The target is actin-related protein 2/3 complex subunit 5 from Basidiomycota, and the binder is a designed miniprotein of 85 residues.

Target sequence: MDNFRKIDIDQYDEDVISNEELVEPYPKSPEQALSDAKAKPTEVRTLIGRGDIAGALALILTDYPYGPNVVEAKTVTLQSLLEIVNSTKSSDISAAVKAISLDQRDALMKYLYKGLELGGEGEGINCAVLLGWHERLTEVAGTGCIVRAMSDRRTV
Starting binder sequence: GSDEEMIKIIRRQITLIYKIIKKFKKGKDNSKEAKKALRRLFKHFVKLFEILKRNDGGEFEEEIKELEEELNKIDKKIKELEKSQ

The predicted pose of the binder on its target:
């Protein structure tokens, strides 16, 4: 696993990869990815309503869509992530983060950075809430989580 | 290598922090709690920078100096935000 040393351009055509490092494509079709993403919001809301924040996170952070070809699925998934984040009391964040897996913590960090980028450029996203989650996640997972999330080729 | 990747990560974070500072200066999402959280985000990137600085064998000395200057500018800008409440 050598994410930092080489760009592997042999796997993919040049048409979507320009002036950057190799990104990893999602293995499902855009249609299948969107269908999978749209199947989750009702259960997410149910889990939030029960106070099961870790369960809601685990649901959307498992097999999340990534890469340049599944934009609609990524949008739906980000919206579900933001709903969870915005519905969680500050005092509950640490427990939720501790209850999800290491891989899910890294995925959550990627989404937090995506949300911060969008919130810094536009409206409708509360950067203060996202910064609070970032702090709690970093306390639990360490700065290594930041490095892995920022280096991950699976772009959300 | 890994120092080169860490430099890229810190540069991206500098860009992100400048965007958030710009939003806060426009009066959006700039509560006292939000400014504290921005300060804490910045502290994590300073920690990553200190790891880079400690581990570099001199290959990226100029890039590290440039990053340090940018982090100092950001610190001053965050201090300005904290004063304006």
């Amino acid at each position: 696993m050598d994410n930092f040393r080489k760009i592997d351009i042999d796997q993919y055509d040049e048409d979507v990869i320009s002036n950057e490092e190799l990104v990893e494509p999602y293995p499902k079709s855009p249609e299948q990815a969107l269908s999978d993403a749209k199947a989750k919001p009702t259960e997410v809301r149910t889990l939030i309503g029960r106070g099961d924040i870790a369960g809601a996170l685990a649901l959307i952070l498992t097999d999340y869509p990534y890469g340049p070809n599944v934009v609609e699925a990524k949008t739906v998934t980000l919206q579900s992530l933001l709903e969870i984040v915005n519905s969680t009391k500050s005092s509950d964040i640490s427990a939720a983060v501790k209850a999800i897996s290491l891989d899910q913590r890294d995925a959550l960090m990627k989404y937090l950075y995506k949300g911060l980028e969008l919130g810094g450029e536009g409206e409708g996203i509360n950067c203060a809430v996202l910064l609070g989650w970032h702090e709690r996640l970093t306390e639990v997972a360490g700065t290594g989580c930041i490095v892995r999330a920022m280096s991950d080729r699976r772009t959300v | 290598g890994s120092d080169e990747e860490m430099i890229k990560i810190i540069r991206r974070q500098i860009t992100l922090i400048y965007k958030i500072i710009k939003k806060f200066k426009k009066g959006k999402d700039n509560s006292k709690e939000a400014k504290k959280a921005l300060r804490r985000l910045f502290k994590h990137f300073v920690k990553l920078f200190e790891i880079l600085k400690r581990n570099d064998g001199g290959e990226f000395e100029e890039e590290i100096k440039e990053l340090e200057e940018e982090l100092n500018k950001i610190d001053k800008k965050i201090k300005e935000l904290e004063k304006s409440q």

Every structure here is a model, and every effect on binding is read from a calculated score of the interface; nothing has been measured in a lab.

The first candidate carries p.Ala37Thr, a replacement on the binder's second helix. It ranks lower than the starting design, which remains the baseline. Ala37 is a small side chain resting against target Leu131. Thr37 keeps that contact and adds one with target Glu135, while binder Lys19 picks up a salt bridge with target Glu117. So the contact list grows while the predicted affinity falls. One possible reason is that threonine brings a polar hydroxyl up against a greasy leucine.

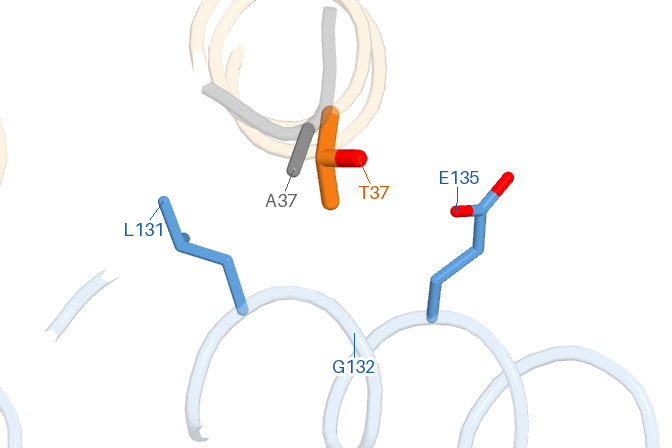
Close-up of p.Ala37Thr with target Leu131, Gly132 and Glu135; the old side chain is gray, the new one orange and the target's residues blue. Dashes in these pictures mark polar contacts in a single prediction; the text counts only contacts that most of the models share.

Next comes a four-part candidate, p.Ile20Arg/p.Leu38Val/p.Leu41Lys/p.Leu48Phe, with the first change on helix 1 and the others on helix 2. It is predicted to bind far worse, and the baseline stays put. In the baseline, Leu41 sits on target Leu131 and His134, Leu48 sits on target Thr143, and Ile20 and Leu38 only graze target Leu116 and Leu131. The model cannot place the changed binder with confidence, so there are no new contacts to read. Two of the four replacements put a positive charge where a greasy side chain was, which probably hurts, but the set cannot be split into individual effects.

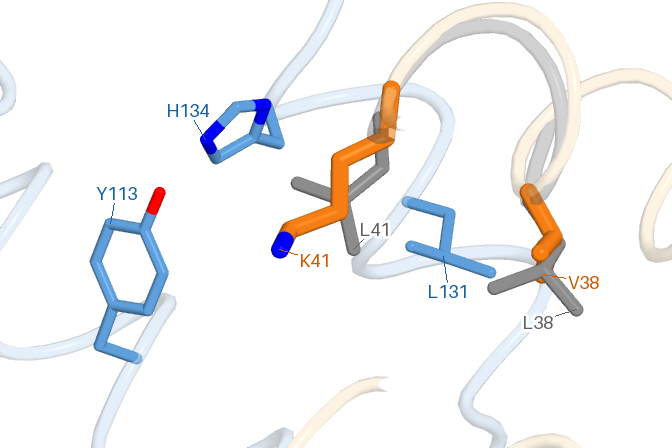
Close-up of p.Leu41Lys and p.Leu38Val, laid onto the earlier design's pose, with target Tyr113, Leu131 and His134.

The following candidate isolates one of those positions with p.Leu38Ala, on helix 2. The calculation disfavors it, and the baseline is unchanged. Leu38 has only a marginal contact with target Leu131, and Ala38 has much the same. Around it, binder Lys19 gains a contact with target Gly120, and binder Phe24 now rests on target Leu131. Those gains don't offset the drop. Alanine is much smaller than leucine, so lost greasy bulk is a plausible cause.

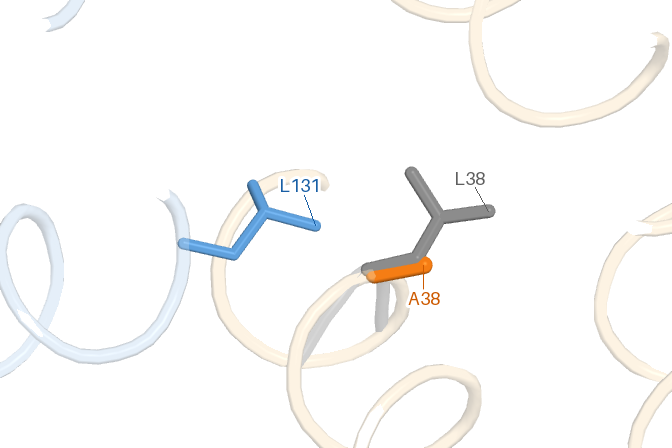
Close-up of p.Leu38Ala beside target Leu131.

Another combined candidate is p.Phe24Trp/p.Leu38Ile/p.Arg40Gln/p.Phe45Ile, with position 24 on helix 1 and the rest on helix 2. Its predicted affinity is lower, so it isn't carried forward. Arg40 starts with a salt bridge to target Glu135, though it also sits near the like-charged target Arg136. Gln40 still touches Glu135 but, being neutral, has no salt bridge. Phe45 loses its contact with target Tyr113 on becoming Ile45, and Trp24 has no lasting contact of its own. Ile38 grazes target Leu131 just as Leu38 did. Any of these losses could contribute, and the candidate doesn't say which matters most.

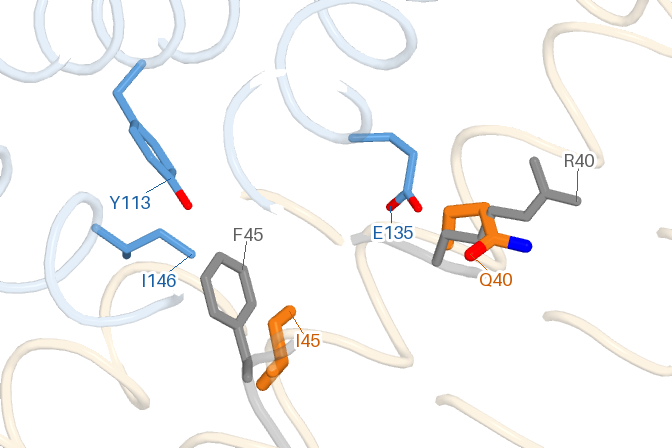
Close-up of p.Arg40Gln and p.Phe45Ile with target Tyr113, Glu135 and Ile146.

Then p.Leu16Glu is tried, in the part of helix 1 that faces the target. This one ranks far lower than the baseline, which again stays. Leu16 nestles among target Tyr113, Leu116 and Glu117. With Glu16 the model finds no trustworthy placement, so its new contacts can't be described. The likely problem is charge: glutamate brings a negative charge to a spot lined by greasy residues and by a target glutamate that would repel it.

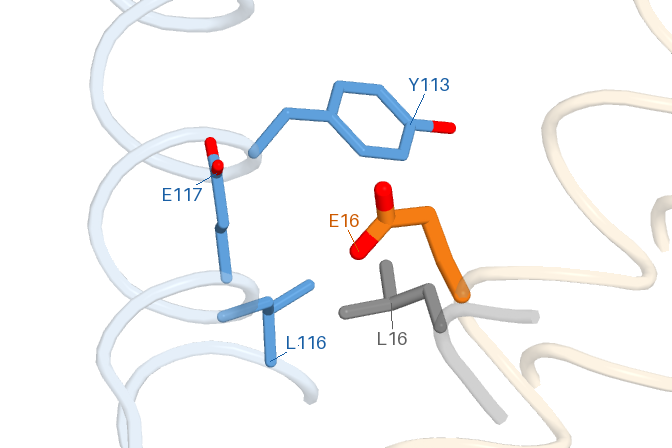
Close-up of p.Leu16Glu with target Tyr113, Leu116 and Glu117.

The next candidate returns to helix 2 with p.Leu41Phe. It is predicted to bind far better, and it becomes the new baseline. Leu41 touches target Leu131 and His134; Phe41 keeps both and also reaches target Tyr113 and Leu116. Nearby, binder Leu38 now makes a proper contact with target Leu131, and binder His44 gains a hydrogen bond to target Glu135. The salt bridge between binder Arg40 and target Glu135 disappears, evidently at an acceptable cost. The larger, greasy aromatic ring probably fills this pocket more completely than leucine does.

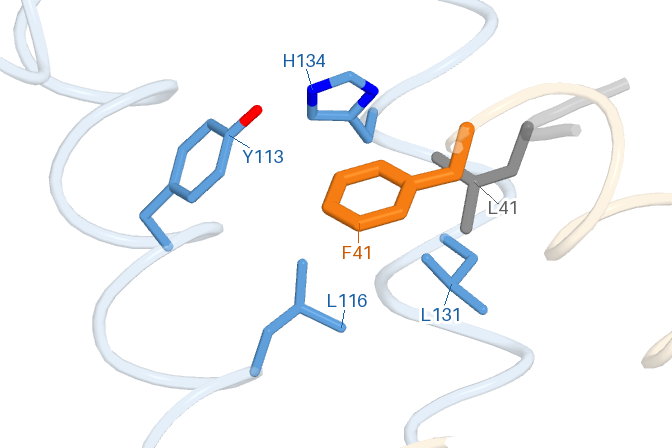
Close-up of p.Leu41Phe with target Tyr113, Leu116, Leu131 and His134.

On that baseline, a candidate combines p.Ile9Leu/p.Arg12Leu/p.Ile14Phe on helix 1 with p.Lys73Asn on helix 3. It ranks far lower and is dropped. Ile9 loses target Val147 and keeps only Met150 as Leu9. Arg12 gives up a salt bridge with target Glu117 and its contact with Met150, and Leu12 has nothing steady in their place. Positions 14 and 73 don't touch the target before or after. The whole binder also shifts on the target, and binder Gln13 loses a hydrogen bond to target Tyr113. Losing the charge at position 12 may be part of the cause, but the four changes can't be separated.

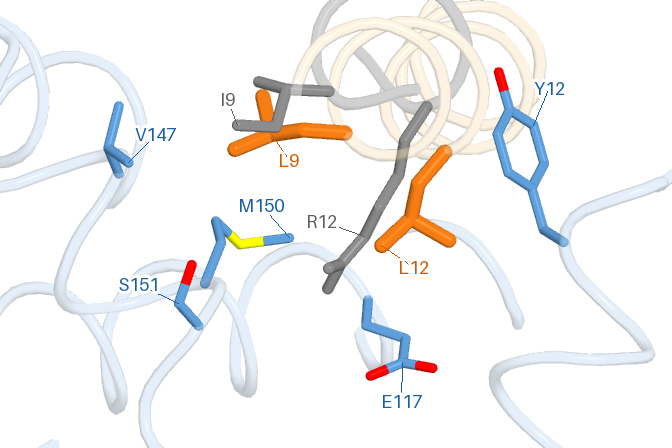
Close-up of p.Ile9Leu and p.Arg12Leu with target Tyr12, Glu117, Val147, Met150 and Ser151.

The next set is p.Lys8Glu/p.Ala37Asp/p.Arg40Glu/p.Lys79Ser, spread over all three helices. The calculation favors it over the baseline, and all four replacements are carried forward. Positions 8 and 79 have no steady target contact in either design. Asp37 stays against target Leu131, as Ala37 did. Arg40 was close to the like-charged target Arg136; Glu40 escapes that but now sits near target Glu135, another like charge. Binder Phe24 gains target Leu131 and binder His44 gains Thr143 and Ile146, while Arg12 loses its salt bridge with Glu117. The contacts don't settle why the set helps, nor which member deserves the credit.

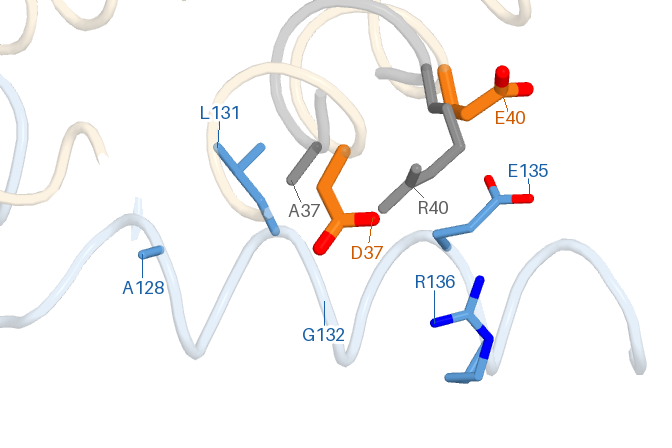
Close-up of p.Ala37Asp and p.Arg40Glu with target Ala128, Leu131, Gly132, Glu135 and Arg136.

With the baseline updated, p.Phe41His revisits the helix 2 pocket. Predicted affinity is far lower, and Phe41 stays. His41 still touches target Tyr113, Leu131 and His134, and its backbone forms a hydrogen bond to target Glu135, but contact with target Leu116 is gone. Elsewhere, binder Leu38 comes away from target Leu131 and binder Met6 from target Val147. Histidine is aromatic but smaller and more polar than phenylalanine, which likely suits this greasy pocket less well.

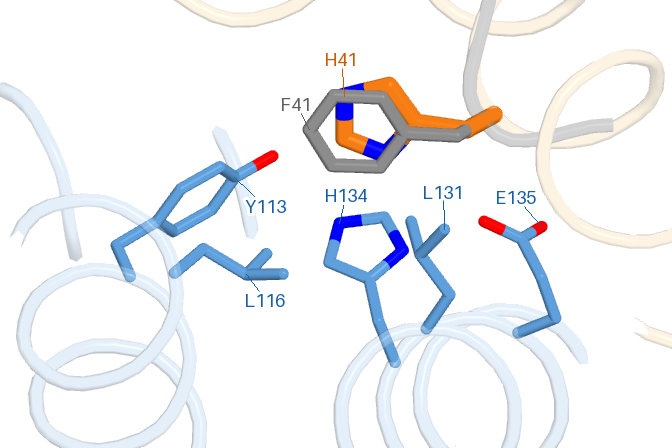
Close-up of p.Phe41His with target Tyr113, Leu116, Leu131, His134 and Glu135.

A similar swap on helix 1, p.Phe24His, comes next. It is predicted to bind far worse, leaving the baseline alone. Phe24 lies against target Leu131, and His24 merely brushes it. Three contacts further off also vanish: binder Asp29 with target Asn126, Ala34 with target Ala128, and His44 with target Thr143. A polar ring is probably a poor partner for a leucine, and the loosened neighbors suggest the effect spreads beyond one side chain.

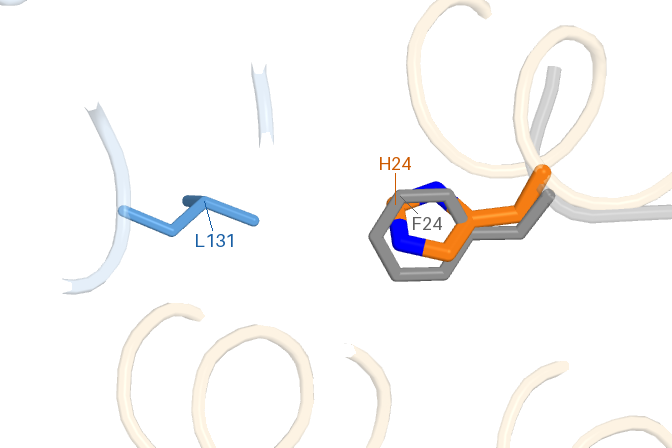
Close-up of p.Phe24His beside target Leu131.

The candidate p.Leu38Ile then tests that helix 2 position alone, in the improved context. It ranks lower, so Leu38 is kept. Leu38 sits firmly on target Leu131, whereas Ile38 has only a faint contact with it. Binder Ile9 regains target Val147, but Asp29 and Ala34 lose Asn126 and Ala128. Leucine and isoleucine are equally greasy and equal in size, so the difference is presumably one of shape.

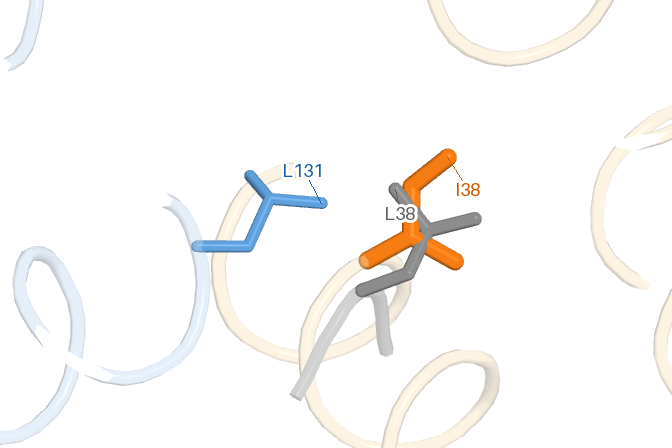
Close-up of p.Leu38Ile beside target Leu131.

On helix 1, p.Arg12Glu reverses a charge. The calculation rates it about level with the baseline, and it isn't adopted. Arg12 hydrogen-bonds to the backbone of target Met150 and lies against that residue; Glu12 hardly meets it. Binder Gln13 also loses its hydrogen bond to target Tyr113. That so much contact can go at so little predicted cost suggests Arg12 contributes modestly in this context, though the contacts alone don't explain why.

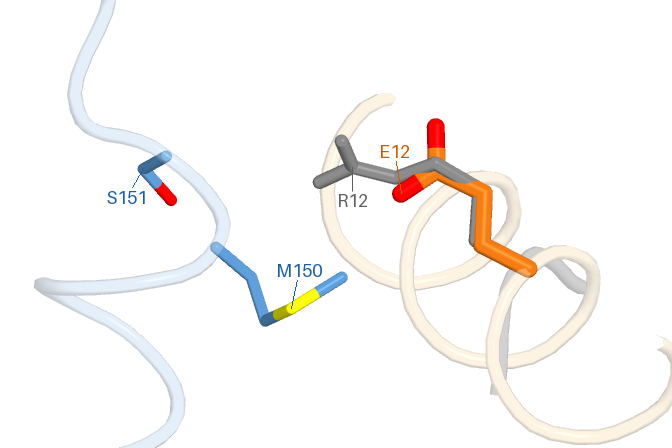
Close-up of p.Arg12Glu with target Met150 and Ser151.

The candidate p.Glu40Asp shortens an acidic side chain on helix 2. It ranks about the same as the baseline, which doesn't change. Both Glu40 and Asp40 touch target Glu135, and both bring a negative charge near that residue's own. Binder Gln13 loses its contact with target Tyr113. Since charge and neighbor are the same in both versions, a near tie is unsurprising.

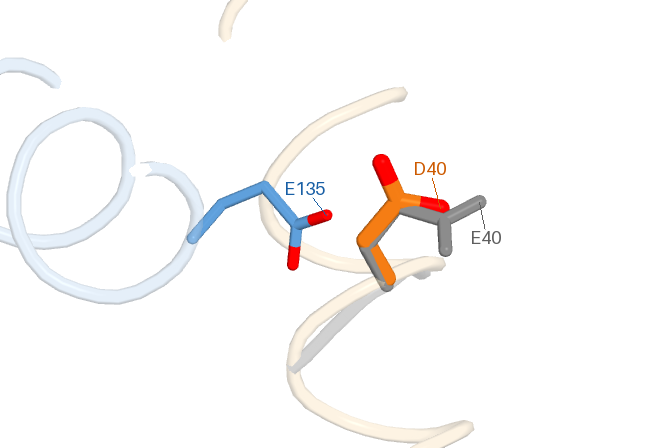
Close-up of p.Glu40Asp beside target Glu135.

Position 37 on helix 2 comes up again as p.Asp37Thr. The calculation disfavors it, and Asp37 remains. Thr37 keeps target Leu131 and adds Gly132, yet binder Ala34 loses target Ala128 and binder His44 loses target Thr143. Threonine has now scored below both alanine and aspartate here, each time while still touching Leu131. Here the swap also removes a negative charge, which may matter with target Arg136 in the vicinity.

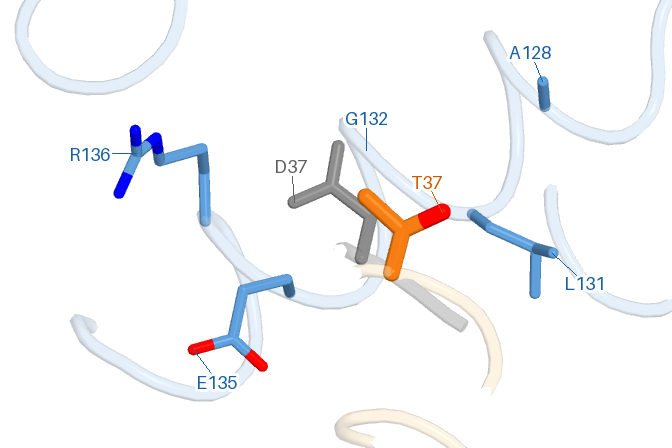
Close-up of p.Asp37Thr with target Ala128, Leu131, Gly132, Glu135 and Arg136.

Back on helix 1, p.Leu16Tyr places an aromatic residue where glutamate was tried earlier. It is predicted to bind far worse than the baseline and goes no further. Tyr16 holds on to target Tyr113 and Glu117 but loses Leu116, and the binder shifts on the target. Binder Lys23 loses a hydrogen bond to the backbone of target Gly122, and Phe24 comes off target Leu131. Tyrosine is probably too big for a space that leucine fills.

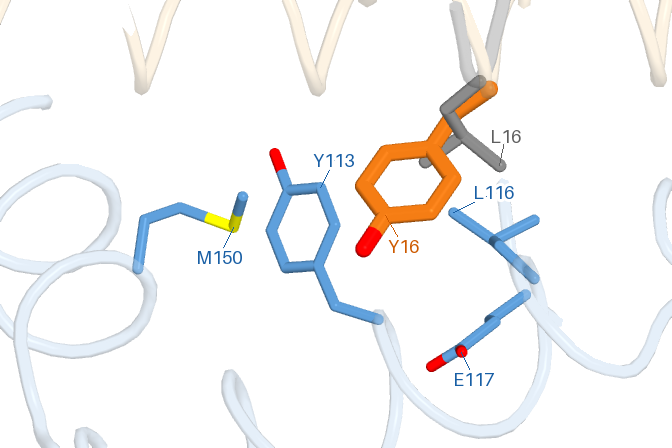
Close-up of p.Leu16Tyr with target Tyr113, Leu116, Glu117 and Met150.

Next to it in sequence, p.Gln13Ala trims a helix 1 side chain. This candidate ranks higher and becomes the baseline. Gln13 has a hydrogen bond to target Tyr113 and touches Met150; Ala13 keeps only a trace of the Met150 contact. In exchange, binder Phe45 moves onto target Tyr113 and Ile146, and binder Arg12 regains its salt bridge with target Glu117. A small, nonpolar residue may leave more room for greasy contacts around Tyr113.

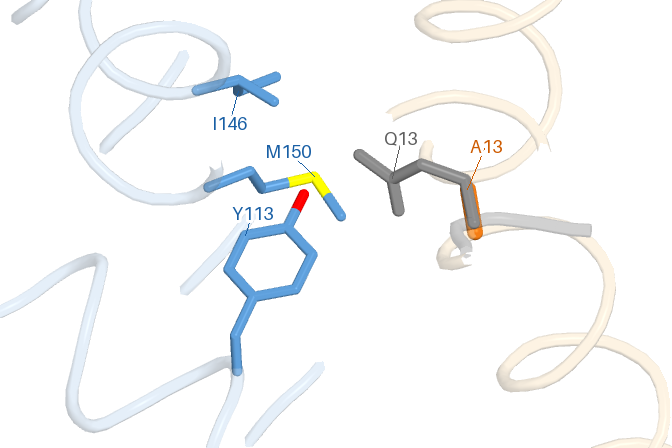
Close-up of p.Gln13Ala with target Tyr113, Ile146 and Met150.

The candidate p.Phe41Tyr adds a single hydroxyl to the helix 2 ring. Its predicted affinity is far lower, and the baseline stands. Tyr41 touches the same four target residues as Phe41: Tyr113, Leu116, Leu131 and His134. The only listed loss is binder Leu16's contact with target Leu116. Contacts this similar don't account for so large a drop; the added polar group in a greasy pocket is the likeliest suspect.

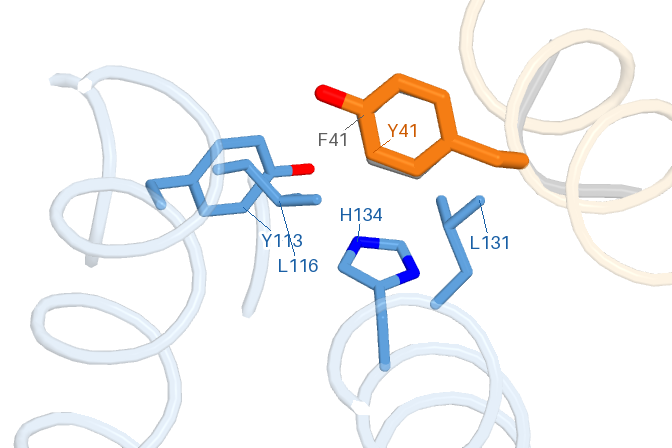
Close-up of p.Phe41Tyr with target Tyr113, Leu116, Leu131 and His134.

The best design overall is therefore the p.Gln13Ala candidate, which also carries p.Leu41Phe and the set p.Lys8Glu/p.Ala37Asp/p.Arg40Glu/p.Lys79Ser. It ranks far higher than the starting design.

Final binder sequence: GSDEEMIEIIRRAITLIYKIIKKFKKGKDNSKEAKKDLREFFKHFVKLFEILKRNDGGEFEEEIKELEEELNKIDKKISELEKSQ

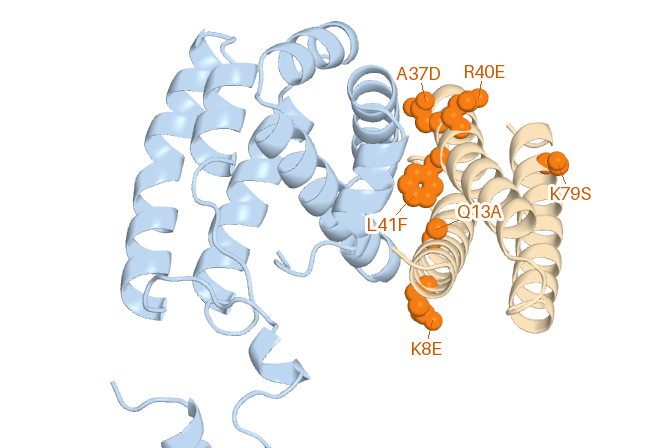
The whole final complex, with the target pale blue, the binder pale orange, and the side chains that differ from the start shown as orange spheres.

What this target wants, as far as the predictions go, is a greasy core from two binder helices. Position 41 matters most clearly: phenylalanine is favored in the pocket of target Tyr113, Leu116, Leu131 and His134, ahead of leucine, histidine and tyrosine. Position 16 favors leucine, with both a charge and a larger ring strongly disfavored. Position 38 also favors leucine over alanine or isoleucine, and position 24 favors phenylalanine over histidine. At position 13, small alanine is preferred to glutamine, even at the cost of a hydrogen bond.

The rim is more forgiving. Position 12 accepts arginine or glutamate, and position 40 accepts glutamate or aspartate. Position 37 does better with aspartate than threonine, but aspartate's edge over alanine was only seen within a set. Binder Lys19 and Lys23, which meet target Glu121 and the backbone around Gly119 to Ile125, are present throughout and look worth keeping, though no candidate tests them.

The main thing to avoid is polarity or charge in the greasy core. The other is judging a replacement by its number of contacts, since threonine at 37 and tyrosine at 41 keep theirs and still rank lower.